# Side-chain replacements in a minibinder against a gluconate 2-dehydrogenase subunit 3 family protein

The starting design was a helical minibinder of 69 residues, modelled against a bacterial protein of the gluconate 2-dehydrogenase subunit 3 family.

Target: MGLVTVALGGATAGGFIVSHSRLYPDAEPATALRFLERREYAIVAALADTLFPPGNSIGLTGMEARVPEYIDRWLDGLSADKASEYRMMLLVFEHGTLAFGLRARRFTDLPLLARERYLRRWETTRVYSRRMLATALKTSLGTAYFAHPEVRASLGVRSSCKTPADEAPREEWL

Starting design: MYTIEEIKKILKEKYEGFEDFEMVLKYFVKNKEGKEMLKEFLEESLENDITEEKLYFALIIYEALKENE

In silico complex, binder last:
């Protein structure tokens, strides 16, 4: 196989020690997880916080609406193939930050404003599959959020065919 | 002077979840839409500031695409 020679800049080989147990400190689930691994839970939690941040007009954050726990139960009920596809979408989204000059900062390691910009970039890319991945993530989390009783009460809105947020995410992703 | 395998070893030591990234690469090179996404990642990684880390990841992605043409 061809050799690719890369001149190493100022970094020494093996120079970083990574603390595995504390990379996702804000991702402690409120209940035991049924399907999601800790890293995957952290990605969903970061997405929930990005989509439904503190101070939103509804009044609950995505975490207060327990969006990650809804996603965990939902994935536990999917076919293995569909759950695996969703898991892969989370990992692609988490690590896609490396392409945008974010200095090897995973999506979950970004501050809120940077997470919002990053999500917007997925939504506006010229690549259809990336836009559909972003849509699938937003739709699933939106469904989880607007299914929450306090969120629904805050809106005073009856369930209707008008908004897909009242339904489980559809299996139309890629 | 590093080979692709030496670069992978460096990134594995430096970034938690590198194994997840490798799994993602293997999954995406299996079909046209996955390859299209990887090609856009390469293009975007080179748009502006090139860091050592971006260069390393870009080289791994490029090699995966080349091997699966």
């Amino acid at each position: 196989m061809g050799l690719v020679t890369v001149a190493l800049g100022g970094a020494t080989a093996g120079g970083f020690i990574v603390s595995h147990s504390r990379l996702y400190p804000d991702a402690e689930p409120a209940t035991a997880l049924r399907f999601l691994e800790r890293r995957e839970y952290a990605i969903v939690a970061a997405l929930a916080d990005t989509l439904f941040p503190p101070g939103n007009s509804i009044g609950l954050t995505g975490m207060e609406a327990r969006v990650p726990e809804y996603i965990d139960r939902w994935l536990d009920g999917l076919s293995a193939d569909k759950a695996s596809e969703y898991r892969m979408m989370l990992l692609v989204f988490e690590h896609g930050t490396l392409a945008f000059g974010l200095r090897a900062r995973r999506f979950t390691d970004l501050p809120l404003l940077a997470r919002e910009r990053y999500l917007r970039r997925w939504e506006t890319t010229r690549v259809y599959s990336r836009r559909m991945l972003a849509t699938a993530l937003k739709t699933s989390l939106g469904t989880a959020y607007f299914a929450h009783p306090e969120v629904r009460a805050s809106l005073g809105v009856r369930s209707s065919c008008k908004t897909p947020a009242d339904e489980a995410p559809r299996e139309e992703w890629l | 002077m590093y080979t692709i395998e030496e670069i992978k070893k460096i990134l594995k030591e430096k970034y938690e979840g590198f194994e997840d990234f490798e799994m993602v690469l293997k999954y995406f090179v299996k079909n046209k839409e996955g390859k299209e996404m990887l090609k856009e990642f390469l293009e975007e990684s080179l748009e502006n500031d090139i860091t050592e880390e971006k260069l390393y990841f870009a080289l791994i992605i490029y090699e995966a695409l080349k091997e699966n043409e």

The binder's second helix laid Val24, Tyr27 and Phe28 on a hydrophobic patch around target Met88. Its third helix set Met37 and Phe41 against target Trp122, while nearby glutamates paired with target arginines.

Every structure and outcome here reflects a computer prediction, not an experiment. Each design was made from the best one so far, called the parent.

## D20W/M37F/F41Q

Binder Asp20 had formed a salt bridge with target Arg39, while Met37 and Phe41 shared target Trp122. Computed binding went down. The design could not be placed reliably, perhaps because it lost both a charge pair and an aromatic anchor.

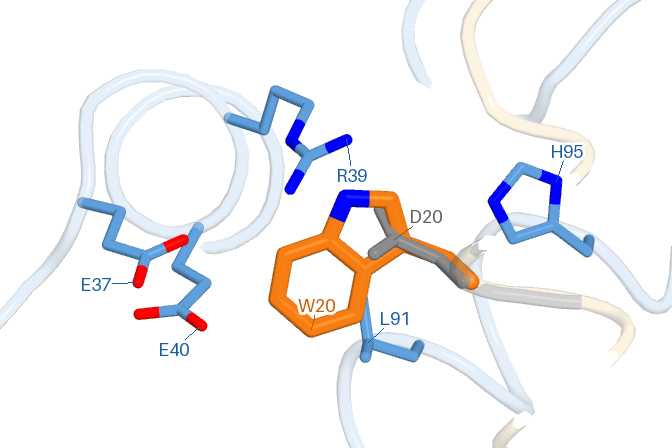
D20W near target Arg39 and His95, with the old side chain gray, the new one orange and target residues blue. These views use one predicted model apiece and draw its polar contacts as dashes; the text counts only contacts that most of the models share.

## E33D/E36L/E43S/K54F

In the parent, Glu33 grazed target Ser129, Glu36 touched target Val127, Glu43 paired with target Arg126, and Lys54 met target Gly101. The design was predicted to bind worse. No dependable pose emerged to show which replacement mattered.

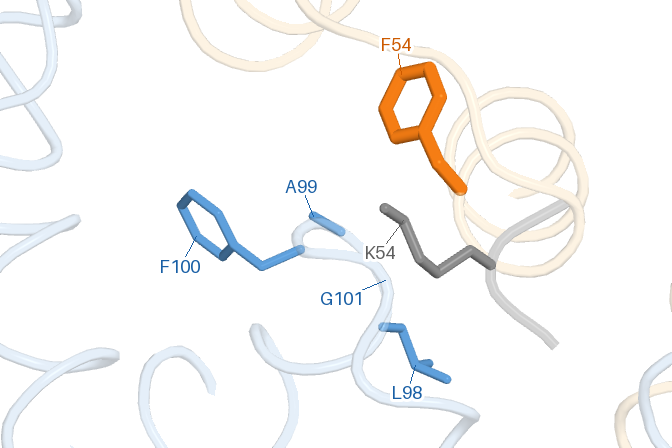
K54F beside target Leu98 to Gly101.

## T3H/E13N/E44Q

Of these binder residues, only Glu44 had steady contacts, with target Phe100 and Arg130. Computed binding fell, and the pose became uncertain. Neutralizing the charge that faced the arginine is the likeliest cause.

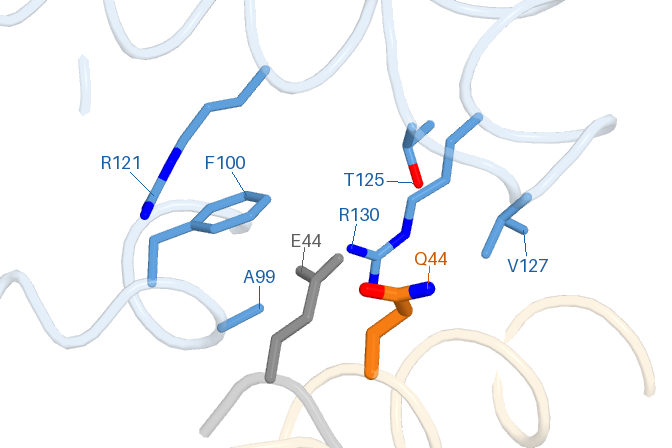
E44Q near target Phe100, Arg121 and Arg130.

## Y15N/E16Q/E67D

The binder's Tyr15 and Glu16 had rested on target Ala104 and Leu23, respectively; Glu67 had no regular partner. This design was predicted to bind worse and found no clear placement. Losing the aromatic ring may have loosened the loop's hold.

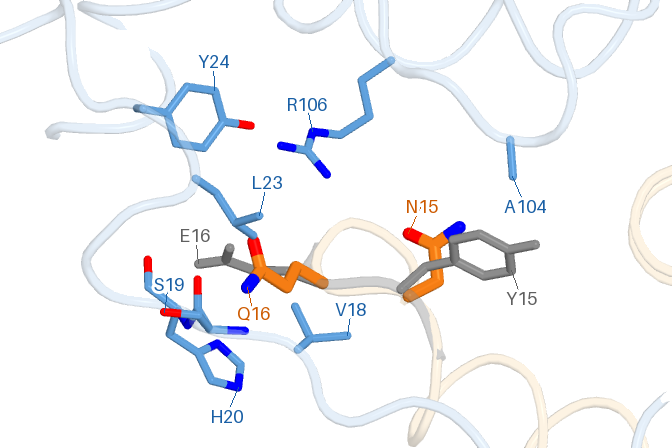
Y15N and E16Q near target Leu23, Ala104 and Arg106.

## Y15W/L38F/E40S

Binder Tyr15 had touched target Ala104, Leu38 lacked a steady contact, and Glu40 engaged target Thr125, Val127 and Arg130. Computed binding went up sharply, and this design became the parent.

Trp15 reached target Leu98 as well as Ala104, and both Phe38 and Met37 now met target Val92. Ser40 hydrogen-bonded to target Arg130 in place of the salt bridge. The larger rings probably covered more hydrophobic surface, although no single replacement can take the credit.

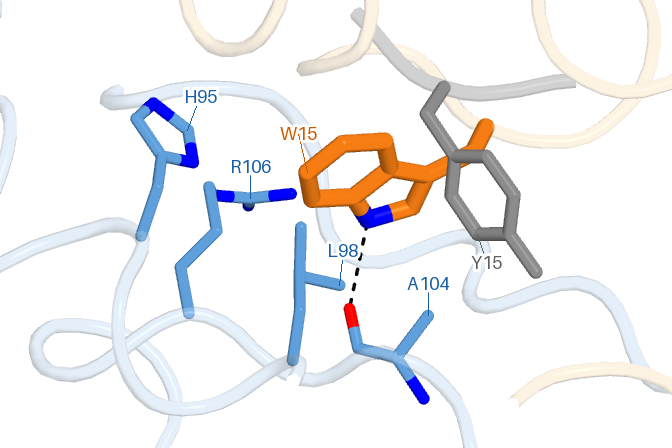
Y15W among target His95, Leu98, Ala104 and Arg106.

## K14L/F28Y/F38L

The parent's Phe28 lay against target Met88 and Val92, Phe38 shared that valine, and Lys14 had no stable contact. The design was predicted to bind worse. Tyr28 kept its partners but Leu38 lost the valine, which suggests that the ring at 38 was useful.

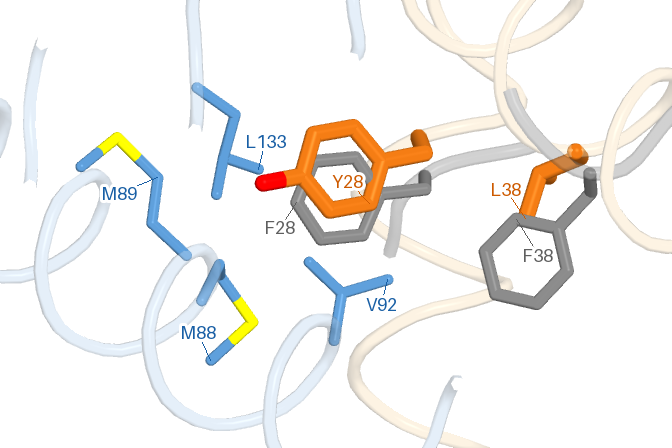
F28Y and F38L near target Met88 and Val92.

## T3H/F21Y/E44Q

Binder Phe21 had touched target Leu98, and Glu44 bridged target Arg121 and Arg130; Thr3 made no lasting contact. Computed binding dropped steeply, leaving no reliable pose. The lost charge was again a suspect, as was the new hydroxyl at 21.

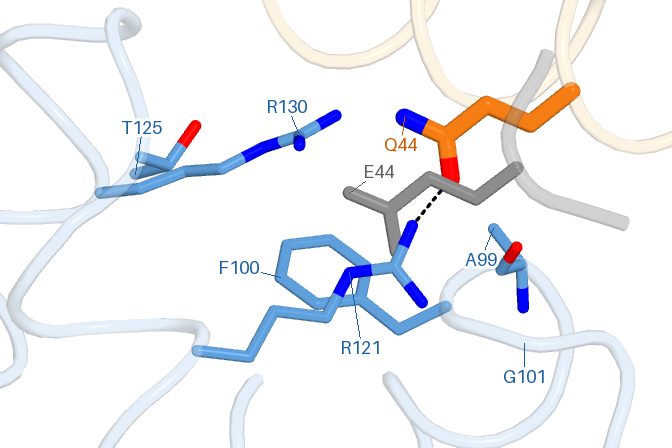
E44Q near target Arg121 and Arg130.

## D20I/Y56V/K66R

Only Asp20 of these binder residues engaged the target, at Arg39 and His95. The design was predicted to bind much worse, with no settled position. Isoleucine cannot form a salt bridge, which may explain the decline.

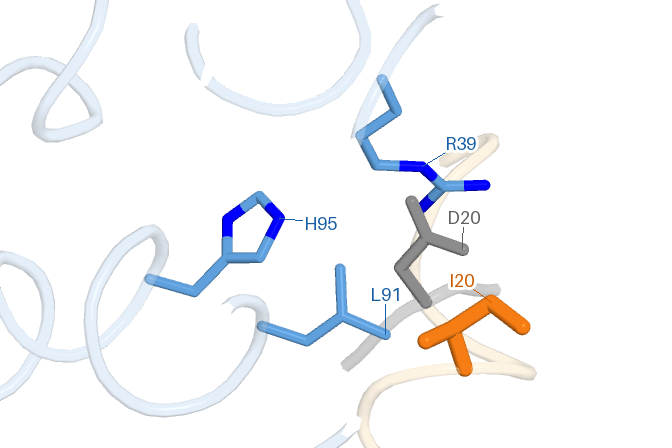
D20I beside target Arg39, Leu91 and His95.

## K14S/E36K/S45A

In the parent, Lys14 had no consistent partner, Glu36 brushed target Val127 and Ser129, and Ser45 rested on target Ala99. Computed binding went up, and the replacements were carried forward.

The new side chains made only glancing contacts. However, the binder shifted, bringing Trp15 against target Arg22 and Arg106 and letting Glu16 hydrogen-bond to the backbone of target Tyr24. The benefit may therefore have been indirect.

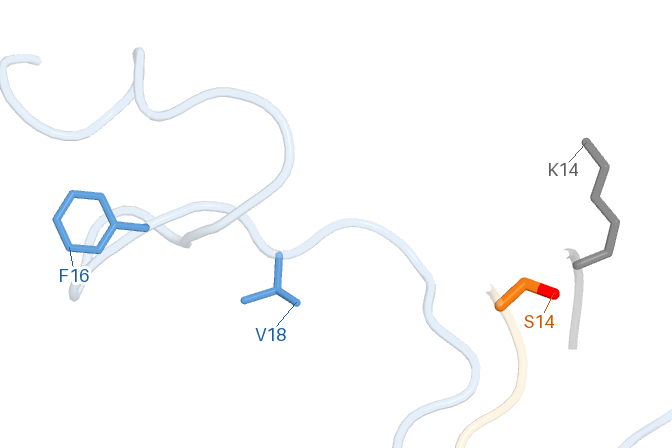
K14S with target Phe16 and Val18.

## E44S/E53K/K54E

Binder Glu44 had paired with target Arg121 and Arg130, Glu53 with target Arg22, and Lys54 with the backbone of target Leu98 and Gly101. Much worse binding was predicted, and no trustworthy pose remained. Removing one charge and reversing two probably disrupted these pairings.

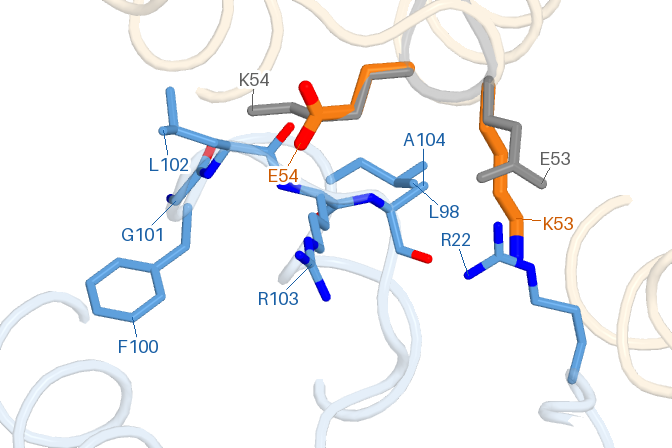
E53K and K54E near target Arg22, Leu98 and Gly101.

## F21Y/A45P/F57Q

The parent's Phe21 and Phe57 both lay on target Leu98, which Ala45 only skimmed. Computed binding went far down. In a shifted pose, Tyr21 kept its contacts, while Pro45 and Gln57 made hydrogen bonds involving backbone atoms with target Arg121 and Ala99, respectively. Proline may have strained the third helix, and glutamine offered less hydrophobic surface.

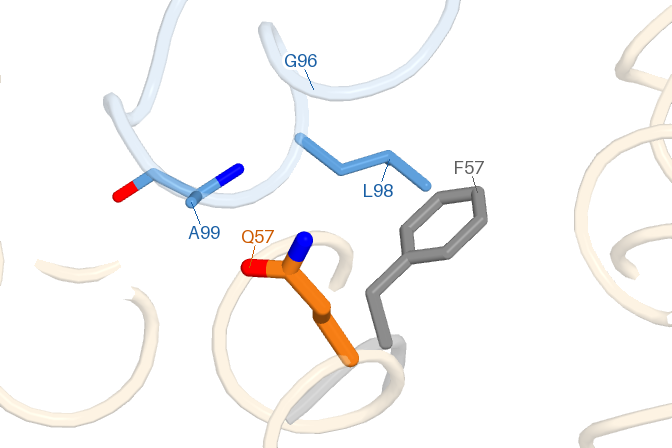
F57Q near target Gly96, Leu98 and Ala99.

## E16P/Y27F/M37F

Binder Glu16 had hydrogen-bonded to target Tyr24 and Arg106, Tyr27 touched target Met88, and Met37 sat among target Val92, Trp122 and Arg130. The design was predicted to bind far worse. Both phenylalanines kept the old contacts, but Pro16 lost the hydrogen bonds and the binder moved. A stiffened loop or crowding at 37 could be responsible.

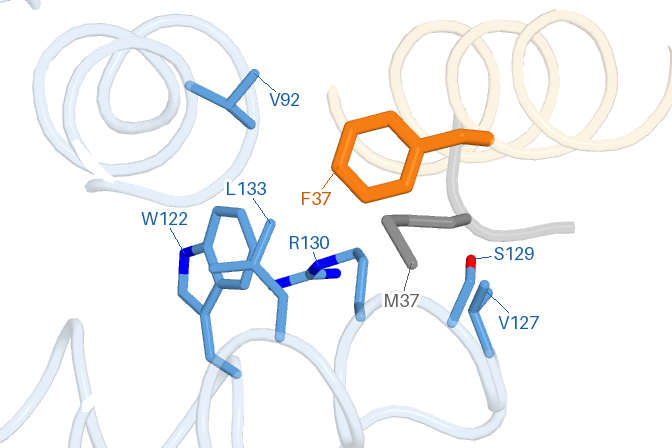
M37F among target Val92, Trp122, Arg130 and Leu133.

## Y27H/E44D/A45G

In the parent, Tyr27 met target Met88, Glu44 bridged target Arg121 and Arg130, and Ala45 grazed target Leu98 and Ala99. Computed binding was essentially unchanged, so the parent stayed. His27 still reached the methionine and Asp44 held both salt bridges, suggesting that charge matters more than length at 44.

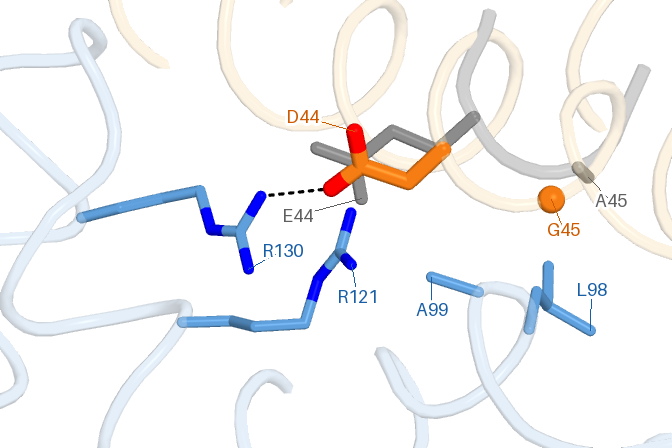
E44D and A45G near target Ala99, Arg121 and Arg130.

## E19G/V24T/M37Q

Binder Glu19 had paired with target Arg39, while Val24 and Met37 both pressed on target Val92. Computed binding fell heavily, and the binder could not be placed with confidence. Polar groups probably suited this hydrophobic patch poorly, and glycine may have weakened the second helix.

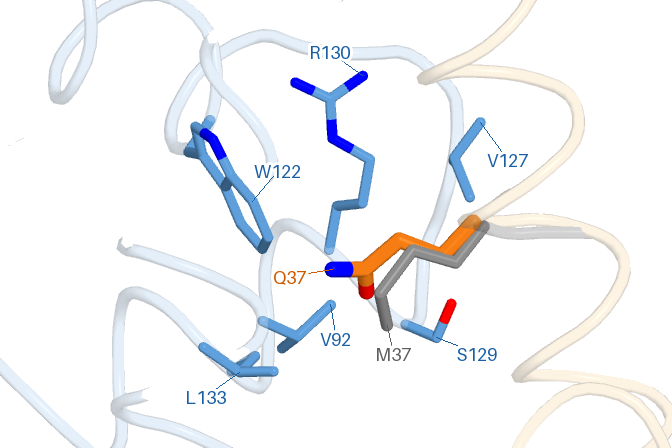
M37Q near target Val92, Trp122 and Leu133.

## D20W/M23Y/V24S

The parent's Asp20 paired with target Arg39, and Met23 and Val24 covered target Met88. This design was predicted to bind much worse. With no convincing pose the cause is uncertain, but it gave up both an acid and a compact hydrophobic group.

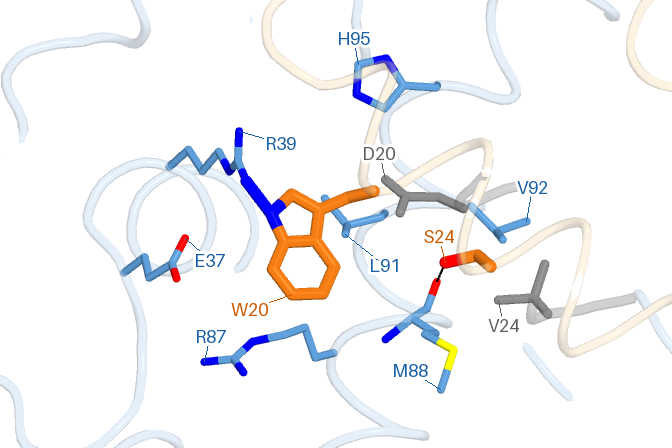
D20W and V24S near target Arg39, Met88, Leu91 and Val92.

## E16I/V24P/K36D/K54N

Binder Glu16 and Lys54 had hydrogen-bonded to the target backbone, Val24 sat on target Met88, Leu91 and Val92, and Lys36 brushed target Val127. Computed binding went down sharply. The pose shifted, and Ile16, Asp36 and Asn54 scarcely reached the target. Pro24 kept the valine's contacts but may have distorted its helix, compounding the loss of hydrogen bonds.

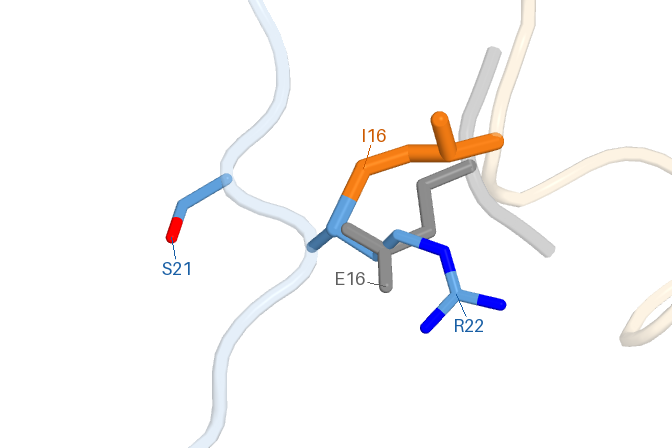
E16I near target Ser21 and Arg22.

## S14K/F21I/E33N/K36E

The parent's Phe21 lay on target His95 and Leu98, while Ser14, Glu33 and Lys36 lightly touched target Arg22, Ser129 and Val127, respectively. The design was predicted to bind better and became the parent.

Positions 14 and 36 had returned to their starting residues. Asn33 and Glu36 now hydrogen-bonded to target Ser129, and Ile21 stayed on target His95. As the binder shifted, Trp15 gained a hydrogen bond to that histidine and Glu16 a salt bridge to target Arg106. Together these polar contacts plausibly explain the gain.

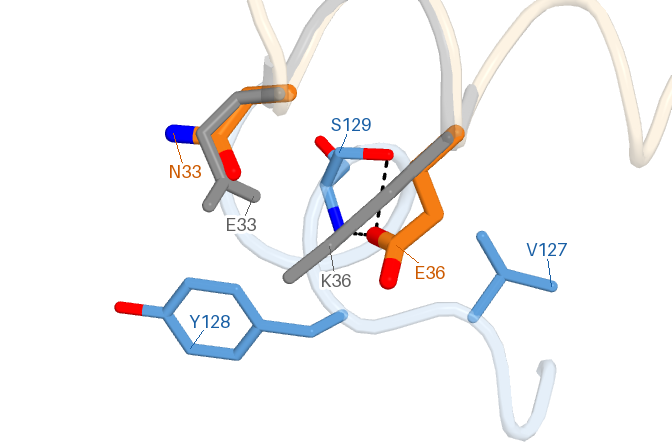
E33N and K36E beside target Val127, Tyr128 and Ser129.

## Y27I/F28H/E44Q/Y56R

Binder Tyr27 and Phe28 had rested on target Met88, with Phe28 also reaching target Met89 and Val92. Glu44 touched target Phe100 and paired with target Arg121 and Arg130, while Tyr56 had no regular partner. Computed binding went down steeply, so the parent was kept. No dependable pose emerged, but the design probably suffered from losing the charge at 44 and offering the hydrophobic patch a more polar ring at 28.

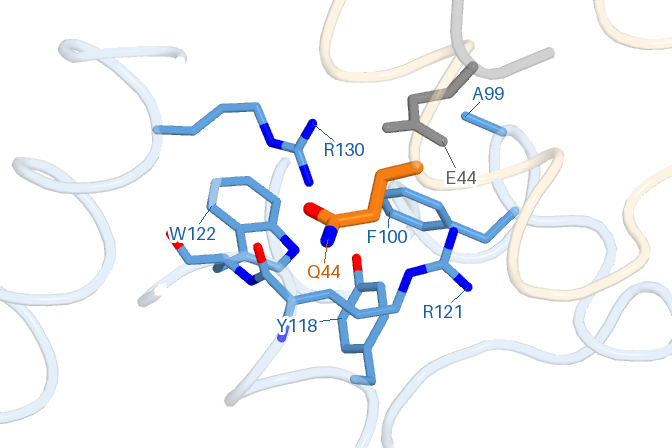
E44Q near target Phe100, Arg121, Trp122 and Arg130.

## Y15W/F21I/E33N/L38F/E40S/S45A

The design produced by S14K/F21I/E33N/K36E was the best overall. With six net replacements, it was predicted to bind far better than the start, through a confidently modelled interface.

Final design: MYTIEEIKKILKEKWEGFEDIEMVLKYFVKNKNGKEMFKSFLEEALENDITEEKLYFALIIYEALKENE

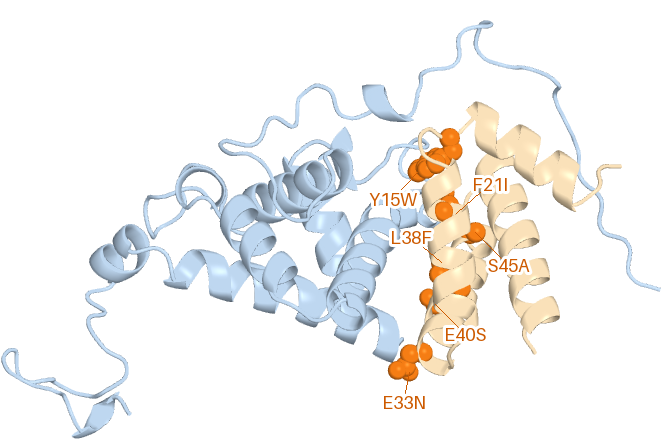
The final complex, with the target pale blue, the binder pale orange and side chains that differ from the start as orange spheres.

The predictions favor a hydrophobic center on the binder: compact Val24, flexible Met37 and aromatic Phe28, Phe38 and Phe41 around target Val92, with Met23 and a ring at 27 on target Met88. To one side, they favor tryptophan at binder position 15, spanning target His95, Leu98 and Ala104, with Phe57 sharing the leucine.

Around this center, they favor acids at binder position 20, facing target Arg39, and at 44, facing target Arg121 and Arg130, where glutamate and aspartate both served. Polar contacts from binder positions 16, 33 and 36 complete the rim.

Because replacements always came in groups, each preference is an inference. On that footing, the predictions argue against removing the acids at 20 and 44, placing polar side chains at 24, 37 or 41, or introducing proline into the contacting helices and loop.